The starting design is an antibody Fv set against an acyl carrier protein from Lachnospiraceae, mainly along one target helix.

Target: MKDVKGTIIKIIAEYLDKEEAEISPTATFSEIGLDSLDIMELVMQMQEELDCKIELSQEITTIDKLVELIEKQ

Starting design: VH: QVQLVQSGAEVKKPGASVKVSCKASGYTFTSYLIHWVRQAPGQGLEWVGWIDPDGNLMFYAQKFRGRVTMTRDTSISTAYMELSRLRSDDTAVYYCARSLGKDDYLAAGYWGRGTLVTVSS VL: QAVLTQPPSVSGAPGQRVTISCTGSSSNNGKRDDVHWYQQLPGTAPKLLIYGNSNRPSGVPDRFSGSKSGTSASLAITGLQAEDEADYYCQSAGDSGDHAVFGGGTQLTVL

Predicted complex (target, then binder):
């Protein structure tokens, strides 16, 4: 069983060079400092580490929404 | 080796749509981004957008948002670019290009030969 | 909007060295500011010539070299040959709206 939320938070924290506790799963990606290029890079890495396909939509704006998307697959 | 084979030239009237195809071979199609780049006659290169075929994740240049759609069919290793509401200044050669690598995704390492789309009344 | 500025044209005699500049790439906190270079021979598709500021893909002669200092990148061609007559484009990451941007292109003429 993979820990989707924990893995995503770890990947984002490493990308931003921050502690995992600094990463808010309810903030928007923009609010935590991620632009659309950052999101593209992170999604590619997440797909590889989680061995899944991620089809983003404009509604997926936070870590919690991204986790929900992945876990429903 | 890596090959990108594009569909043939198209002639369209203003207001129509065009869908250009790009069939990939010689590598794992879902492992690399596909860029779409166009070049009007006598002009420079213009980035249209890209698609990650693994996650069906697309990003378009601001100029084309609302008129361009990039899709793919992984069963036949083919990427598509569709441009709608064509006008005469959309006349250009449209290239597909594969990223050089996963870490070098901004660099377009392998190019198709291009598809001439002519828009005229 | 990120803008990459190249001279519209450069020229050189066979055997000489020419340089092509590419200036003004936007920095995103110092991220993704690498510059890539393409050669486009008349009537052909572009070909990747230099990536990551200074790396040559397999098959590109070592008389082509790239460098970067701050926001200014340079492509150098030594031992200039007639077949180097082409258009040259730089490329980098764009800003928030456009993920990639090309320079306006430089037409190299071999005299």
């Amino acid at each position: 069983m993979k820990d989707v939320k924990g893995t995503i938070i770890k990947i984002i924290a490493e990308y931003l060079d921050k502690e995992e506790a600094e990463i808010s799963p309810t903030a928007t990606f923009s609010e935590i400092g991620l632009d659309s290029l950052d999101i593209m890079e992170l999604v590619m890495q997440m797909q590889e580490e989680l061995d899944c396909k991620i089809e983003l939509s404009q509604e997926i704006t936070t870590i919690d929404k991204l986790v929900e998307l992945i876990e429903k697959q | 080796q890596v090959q990108l084979v594009q569909s043939g030239a198209e002639v369209k009237k203003p207001g129509a749509s065009v869908k250009v195809s790009c069939k990939a071979s010689g590598y794992t199609f879902t492992s690399y981004l596909i860029h779409w780049v166009r070049q009007a006659p006598g002009q420079g290169l213009e980035w249209v957008g890209w698609i990650d075929p693994d996650g069906n994740l697309m990003f378009y240049a601001q100029k084309f948002r609302g008129r361009v759609t990039m899709t793919r069919d992984t069963s036949i290793s083919t990427a598509y670019m569709e441009l709608s509401r064509l006008r005469s200044d959309d006349t250009a050669v449209y290239y597909c290009a594969r990223s050089l690598g996963k870490d070098d995704y901004l660099a377009a390492g392998y190019w198709g030969r291009g598809t001439l789309v002519t828009v005229s009344s | 909007q990120a803008v990459l500025t190249q001279p519209p044209s450069v020229s050189g005699a066979p055997g000489q060295r020419v340089t092509i500049s590419c200036t003004g790439s936007s920095s995103n906190n110092g991220k993704r500011d690498d510059v890539h270079w393409y050669q486009q021979l008349p009537g052909t598709a572009p070909k990747l010539l230099i990536y990551g500021n200074s790396n040559r893909p397999s098959g590109v002669p070592d008389r082509f070299s790239g460098s970067k200092s701050g926001t200014s990148a340079s492509l150098a061609i030594t031992g200039l040959q007639a077949e180097d007559e082409a258009d040259y484009y730089c490329q980098s990451a764009g800003d928030s709206g456009d993920h990639a941007v090309f320079g306006g292109g430089t037409q190299l003429t071999v005299l």

Nothing here is measured: structures and effects on binding are all model predictions. Binder residues are marked HC (heavy chain) or LC (light chain), unmarked residues are the target's, and numbering is sequential along each chain.

HC L33, HC W50, HC L57, HC F59 and HC Y105 gather around the hydrophobic patch at L37 and M40. Beside it, LC K31 pairs with D38, and LC R32 with D35, D38 and E41.

## Design 1

The HC substitutions are G to L at position 55, which grazes Q47, I54 and E55, and L to V at position 100, which has no lasting contact. Would ordering this design give a better predicted binder?

Result: Yes, a better one, and it becomes the parent. HC L55 packs against M40 and V43 and makes a backbone-to-backbone hydrogen bond with L56. The pose shifts, costing LC R32 several contacts. Since HC V100 stays off the target, the leucine probably matters more, though neither substitution is tested alone.

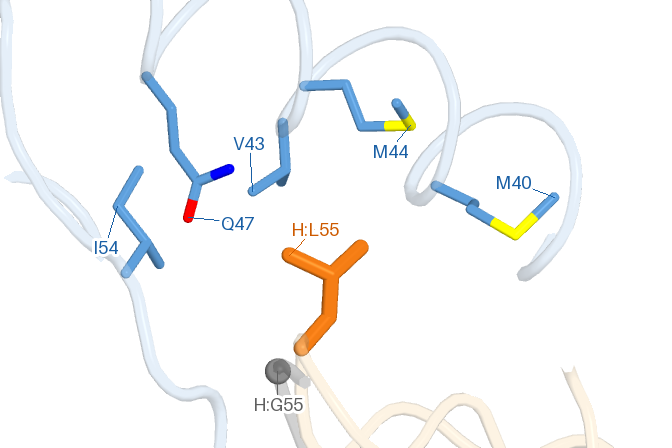
HC G to L at position 55 near M40, V43 and Q47, with the old binder overlaid on the new pose (old side chain gray, new orange, target blue). Only one of the repeated predictions is pictured each time, with dashes for its possible hydrogen bonds; the text goes by what most predictions agree on, which may be fewer bonds.

## Design 2

HC Y105 lies against L37 and M40, while LC H99 touches L37 and hydrogen-bonds to D35. Do Y to I at HC position 105 and H to V at LC position 99 improve recognition?

Result: No, predicted recognition worsens. No reliable pose emerges, so lost ring packing or hydrogen bonding is only a guess.

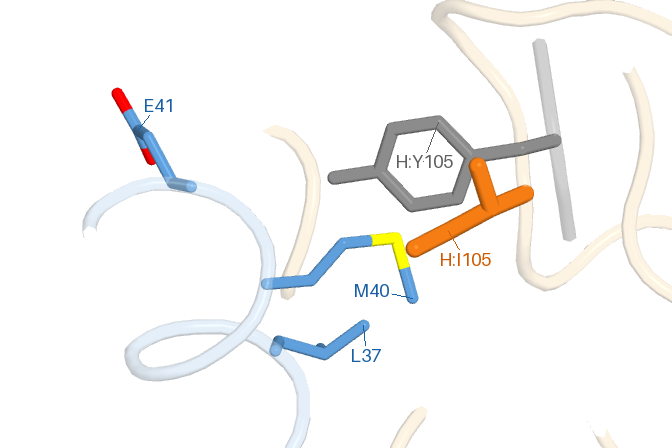
HC Y to I at position 105, with L37, M40 and E41.

## Design 3

HC L57 contacts S36, I39, M40 and L56. Does L to Y at position 57 make a stronger or weaker binder than the parent?

Result: A stronger one, as modelled, and the new parent. Tyrosine keeps the same partners, and its broad ring may cover them better. HC D54 also gains hydrogen bonds to Q47 and K53, and HC L106 reaches L37, while LC H99 loses its bond to D35.

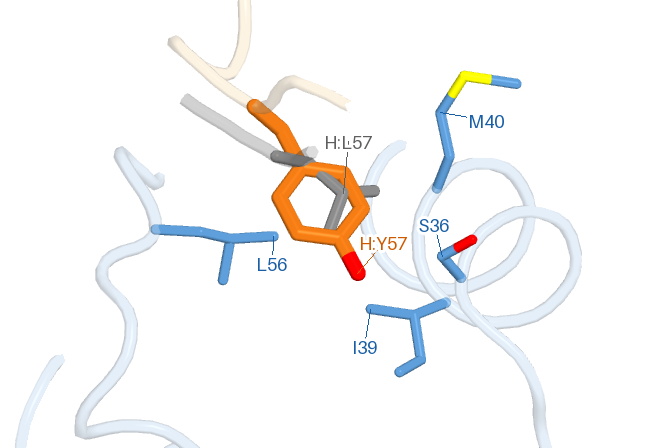
HC L to Y at position 57, with S36, I39, M40 and L56.

## Design 4

LC A93 has no stable contact, and LC H99 rests on L37. Do A to V at position 93 and H to I at position 99 weaken or strengthen the grip?

Result: They weaken the predicted grip. LC I99 loses L37 and LC V93 only brushes it, although LC R32 regains D38. Branched side chains may fit here less well than the flat histidine.

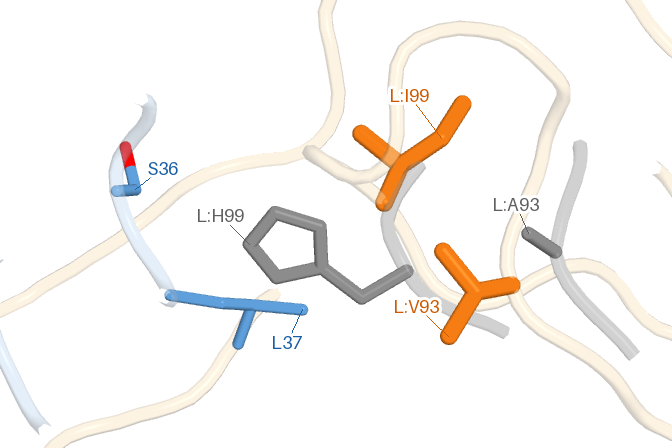
LC H to I at position 99 and A to V at position 93, with S36 and L37.

## Design 5

LC R32 forms a salt bridge with D35 and leans on L37. If we substitute R to N at position 32, do we lose affinity?

Result: Yes, computed affinity falls. Asparagine hardly reaches L37, and LC H99 loses it too. LC K31 picks up D35 and D38, but apparently cannot replace arginine's combination of charge and long packing surface.

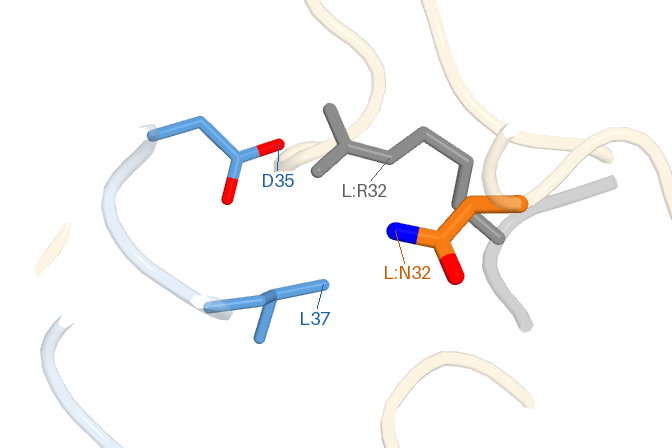
LC R to N at position 32, with D35 and L37.

## Design 6

HC W50 covers L37 and M40, and LC R32 holds D35 and L37. Do W to E at HC position 50 and R to L at LC position 32 weaken or strengthen binding?

Result: They greatly weaken predicted binding, and the pose is uncertain. Plausibly both are mismatches, putting an acid against hydrophobic residues and a hydrocarbon against an acid.

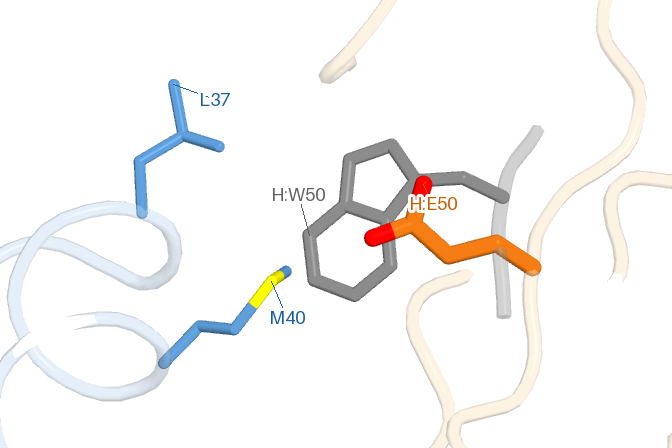
HC W to E at position 50, with L37 and M40.

## Design 7

HC S31 has no lasting contact, and HC D52 sits against M40. Would S to D at position 31 with D to N at position 52 give a better binder?

Result: Yes, a far better predicted binder, which becomes the parent. HC D31 stays clear of the target, HC N52 still meets M40, and HC Y105 loses L37, so the contacts do not explain the gain. A neutral amide may be easier to bury beside methionine than a charge, but neither substitution is isolated.

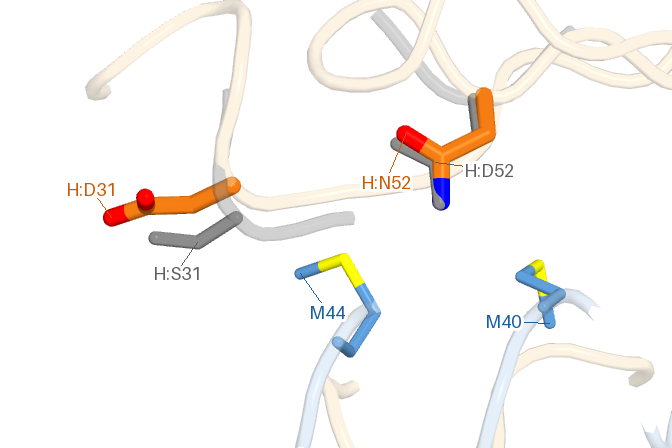
HC D to N at position 52 and S to D at position 31, with M40 and M44.

## Design 8

HC Y57 spans S36, I39, M40 and L56, while HC Y105 touches M40 and hydrogen-bonds to E41. Do Y to R at position 57 and Y to F at position 105 improve recognition?

Result: No, modelled recognition worsens sharply, with no dependable pose. Arginine probably suits the hydrophobic surface poorly, and phenylalanine lacks the hydroxyl for E41.

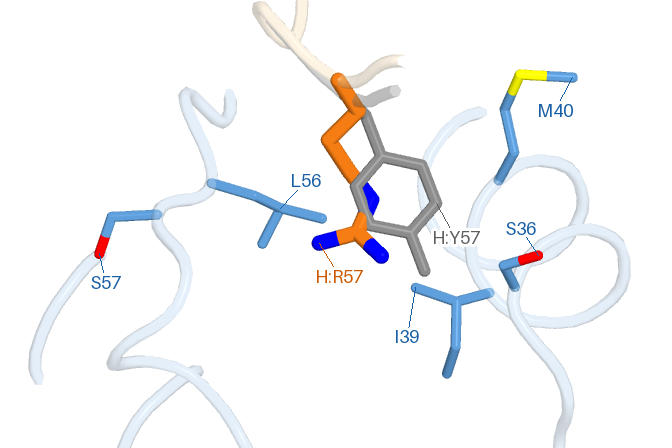
HC Y to R at position 57, with S36, I39, M40 and L56.

## Design 9

HC Y57 covers the surface around I39, and LC R32 now engages D35, D38 and L37. With Y to S at HC position 57 and R to N at LC position 32, is the binder stronger or weaker?

Result: Much weaker, by prediction, and it cannot be placed confidently. The asparagine already hurt alone, and little serine likely gives up packing as well.

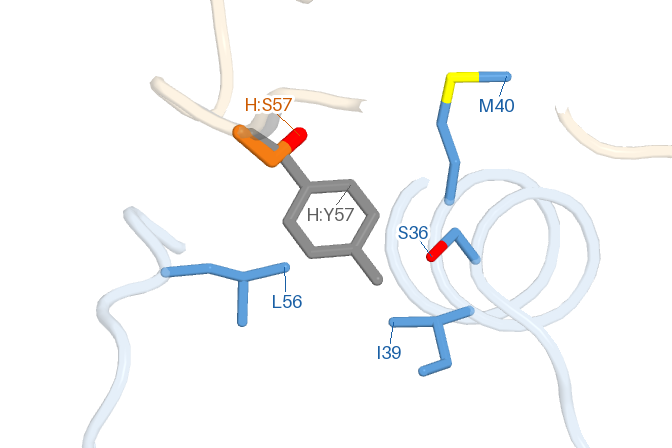
HC Y to S at position 57, overlaid on the parent's pose, with S36, I39, M40 and L56.

## Design 10

HC Y57 touches S36, I39, M40 and L56, and HC L106 touches L37. Do Y to F at position 57 and L to T at position 106 loosen or tighten the grip?

Result: They loosen the expected grip. Phenylalanine retains the tyrosine's partners, whereas threonine only skims L37. Reduced packing there is a likely cause, though the missing tyrosine hydroxyl could contribute.

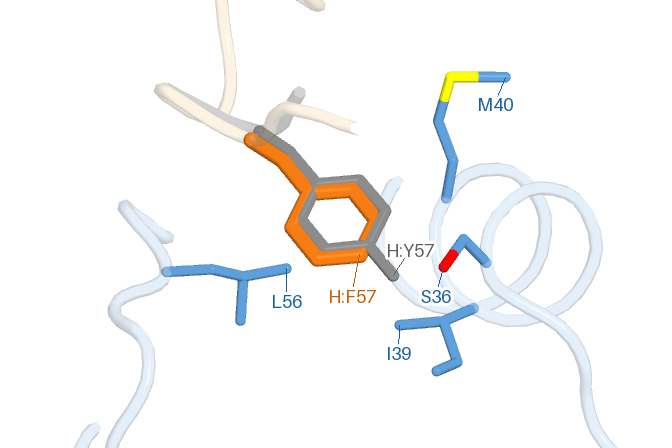
HC Y to F at position 57, with S36, I39, M40 and L56.

## Design 11

HC W50 presses against L37 and M40, and HC N56 grazes E55 and L56. If we make W to L at position 50 and N to R at position 56, do we lose affinity?

Result: Yes, predicted affinity falls steeply. Arginine lies against E55, but leucine makes no lasting contact. HC Y57 also loses I39, and HC F59 loses S36, suggesting that the bulky tryptophan supports its neighbours.

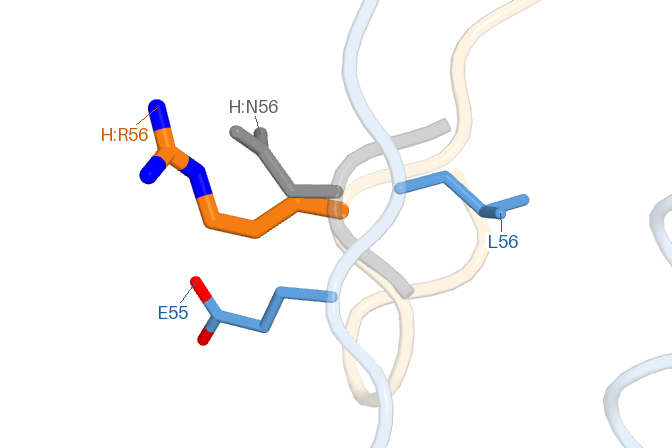
HC N to R at position 56, with E55 and L56.

## Design 12

HC Y105 meets M40 and hydrogen-bonds to E41, and HC L106 meets L37. Do Y to T at position 105 and L to F at position 106 weaken or strengthen binding?

Result: They weaken computed binding greatly. Phenylalanine keeps L37, but threonine loses contact and LC K31 loses a salt bridge to E41. Threonine is probably too short to do the tyrosine's work.

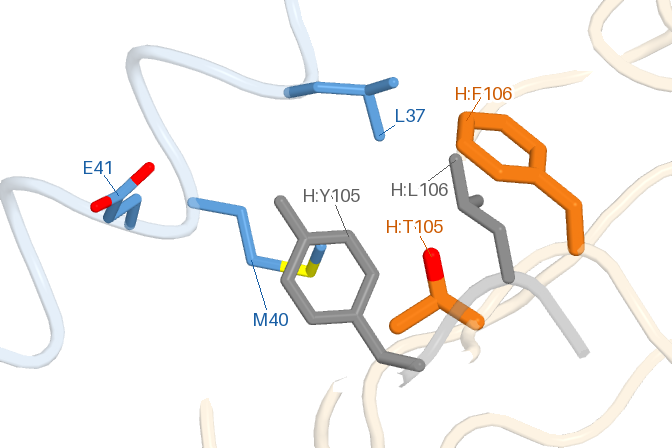
HC Y to T at position 105 and L to F at position 106, with L37, M40 and E41.

## Design 13

HC Y57 lies over I39 and its neighbours, and LC R32 pairs with D35 and D38. Do Y to R at HC position 57 and R to Y at LC position 32 improve recognition?

Result: No, predicted recognition is far worse, and no trustworthy pose appears. The exchange preserves net charge, which suggests that where the charge sits matters.

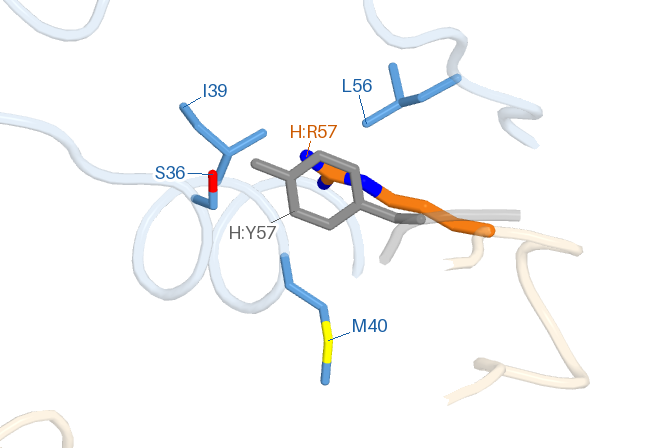
HC Y to R at position 57, with S36, I39, M40 and L56.

## Design 14

HC L33 contacts M40, and HC N56 brushes E55 and L56. Do L to F at position 33 and N to F at position 56 make a stronger or weaker binder?

Result: A far weaker one, as modelled. HC F33 keeps M40, and HC F56 remains peripheral. However, HC W50 and HC N52 lose M40 and HC Y57 loses I39, perhaps because HC F33 crowds the cluster.

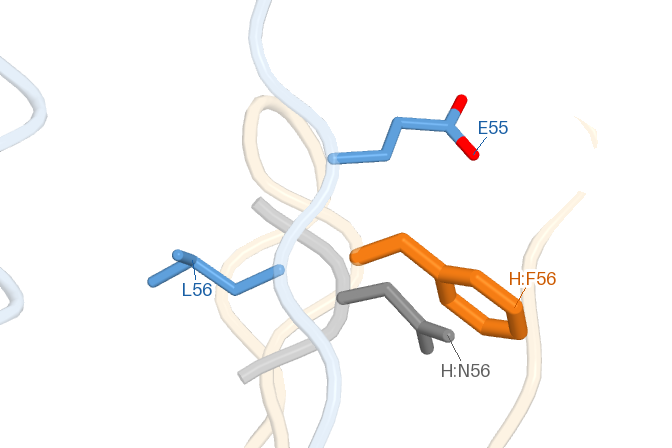
HC N to F at position 56, with E55 and L56.

## Design 15

HC N52 rests against M40. Does N to S at position 52 weaken or strengthen the grip?

Result: It weakens the predicted grip. Serine scarcely reaches M40, and LC K31 loses its bridge to E41. Being neutral and polar seems insufficient without asparagine's reach.

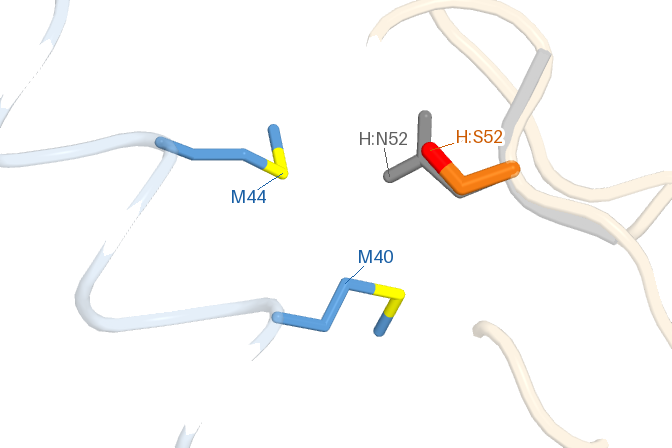
HC N to S at position 52, with M40 and M44.

## What the target wants

Design 7 is the best overall, predicted to bind far better than the start, with a confidently modelled interface. Its substitutions give HC D31, HC N52, HC L55, HC Y57 and HC V100.

Final design: VH: QVQLVQSGAEVKKPGASVKVSCKASGYTFTDYLIHWVRQAPGQGLEWVGWINPDLNYMFYAQKFRGRVTMTRDTSISTAYMELSRLRSDDTAVYYCARSVGKDDYLAAGYWGRGTLVTVSS VL: QAVLTQPPSVSGAPGQRVTISCTGSSSNNGKRDDVHWYQQLPGTAPKLLIYGNSNRPSGVPDRFSGSKSGTSASLAITGLQAEDEADYYCQSAGDSGDHAVFGGGTQLTVL

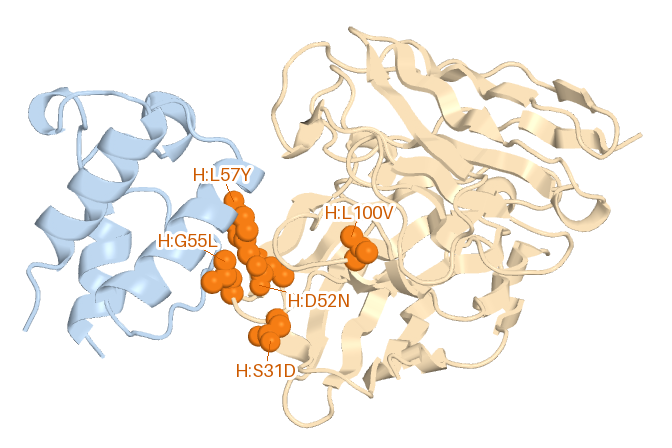
The final complex, with the target pale blue, the binder pale orange and side chains that differ from the start as orange spheres.

The predictions favor close hydrophobic packing around L37 and M40: large rings at HC W50 and HC Y57, and leucines at HC L33, HC L55 and HC L106, with neutral HC N52 and LC H99 alongside. HC L55 also ties its backbone to L56.

At the rim they favor complementary polar groups. LC R32 meets D35 and D38, LC K31 and HC Y105 meet E41, HC R72 meets E55, and HC D54 meets Q47 and K53.

They disfavor charge against the hydrophobic patch, smaller replacements for the contacting rings, loss of LC R32, and possibly extra bulk at HC position 33. The evidence is most direct for HC positions 52 and 57 and LC position 32, the only ones substituted alone.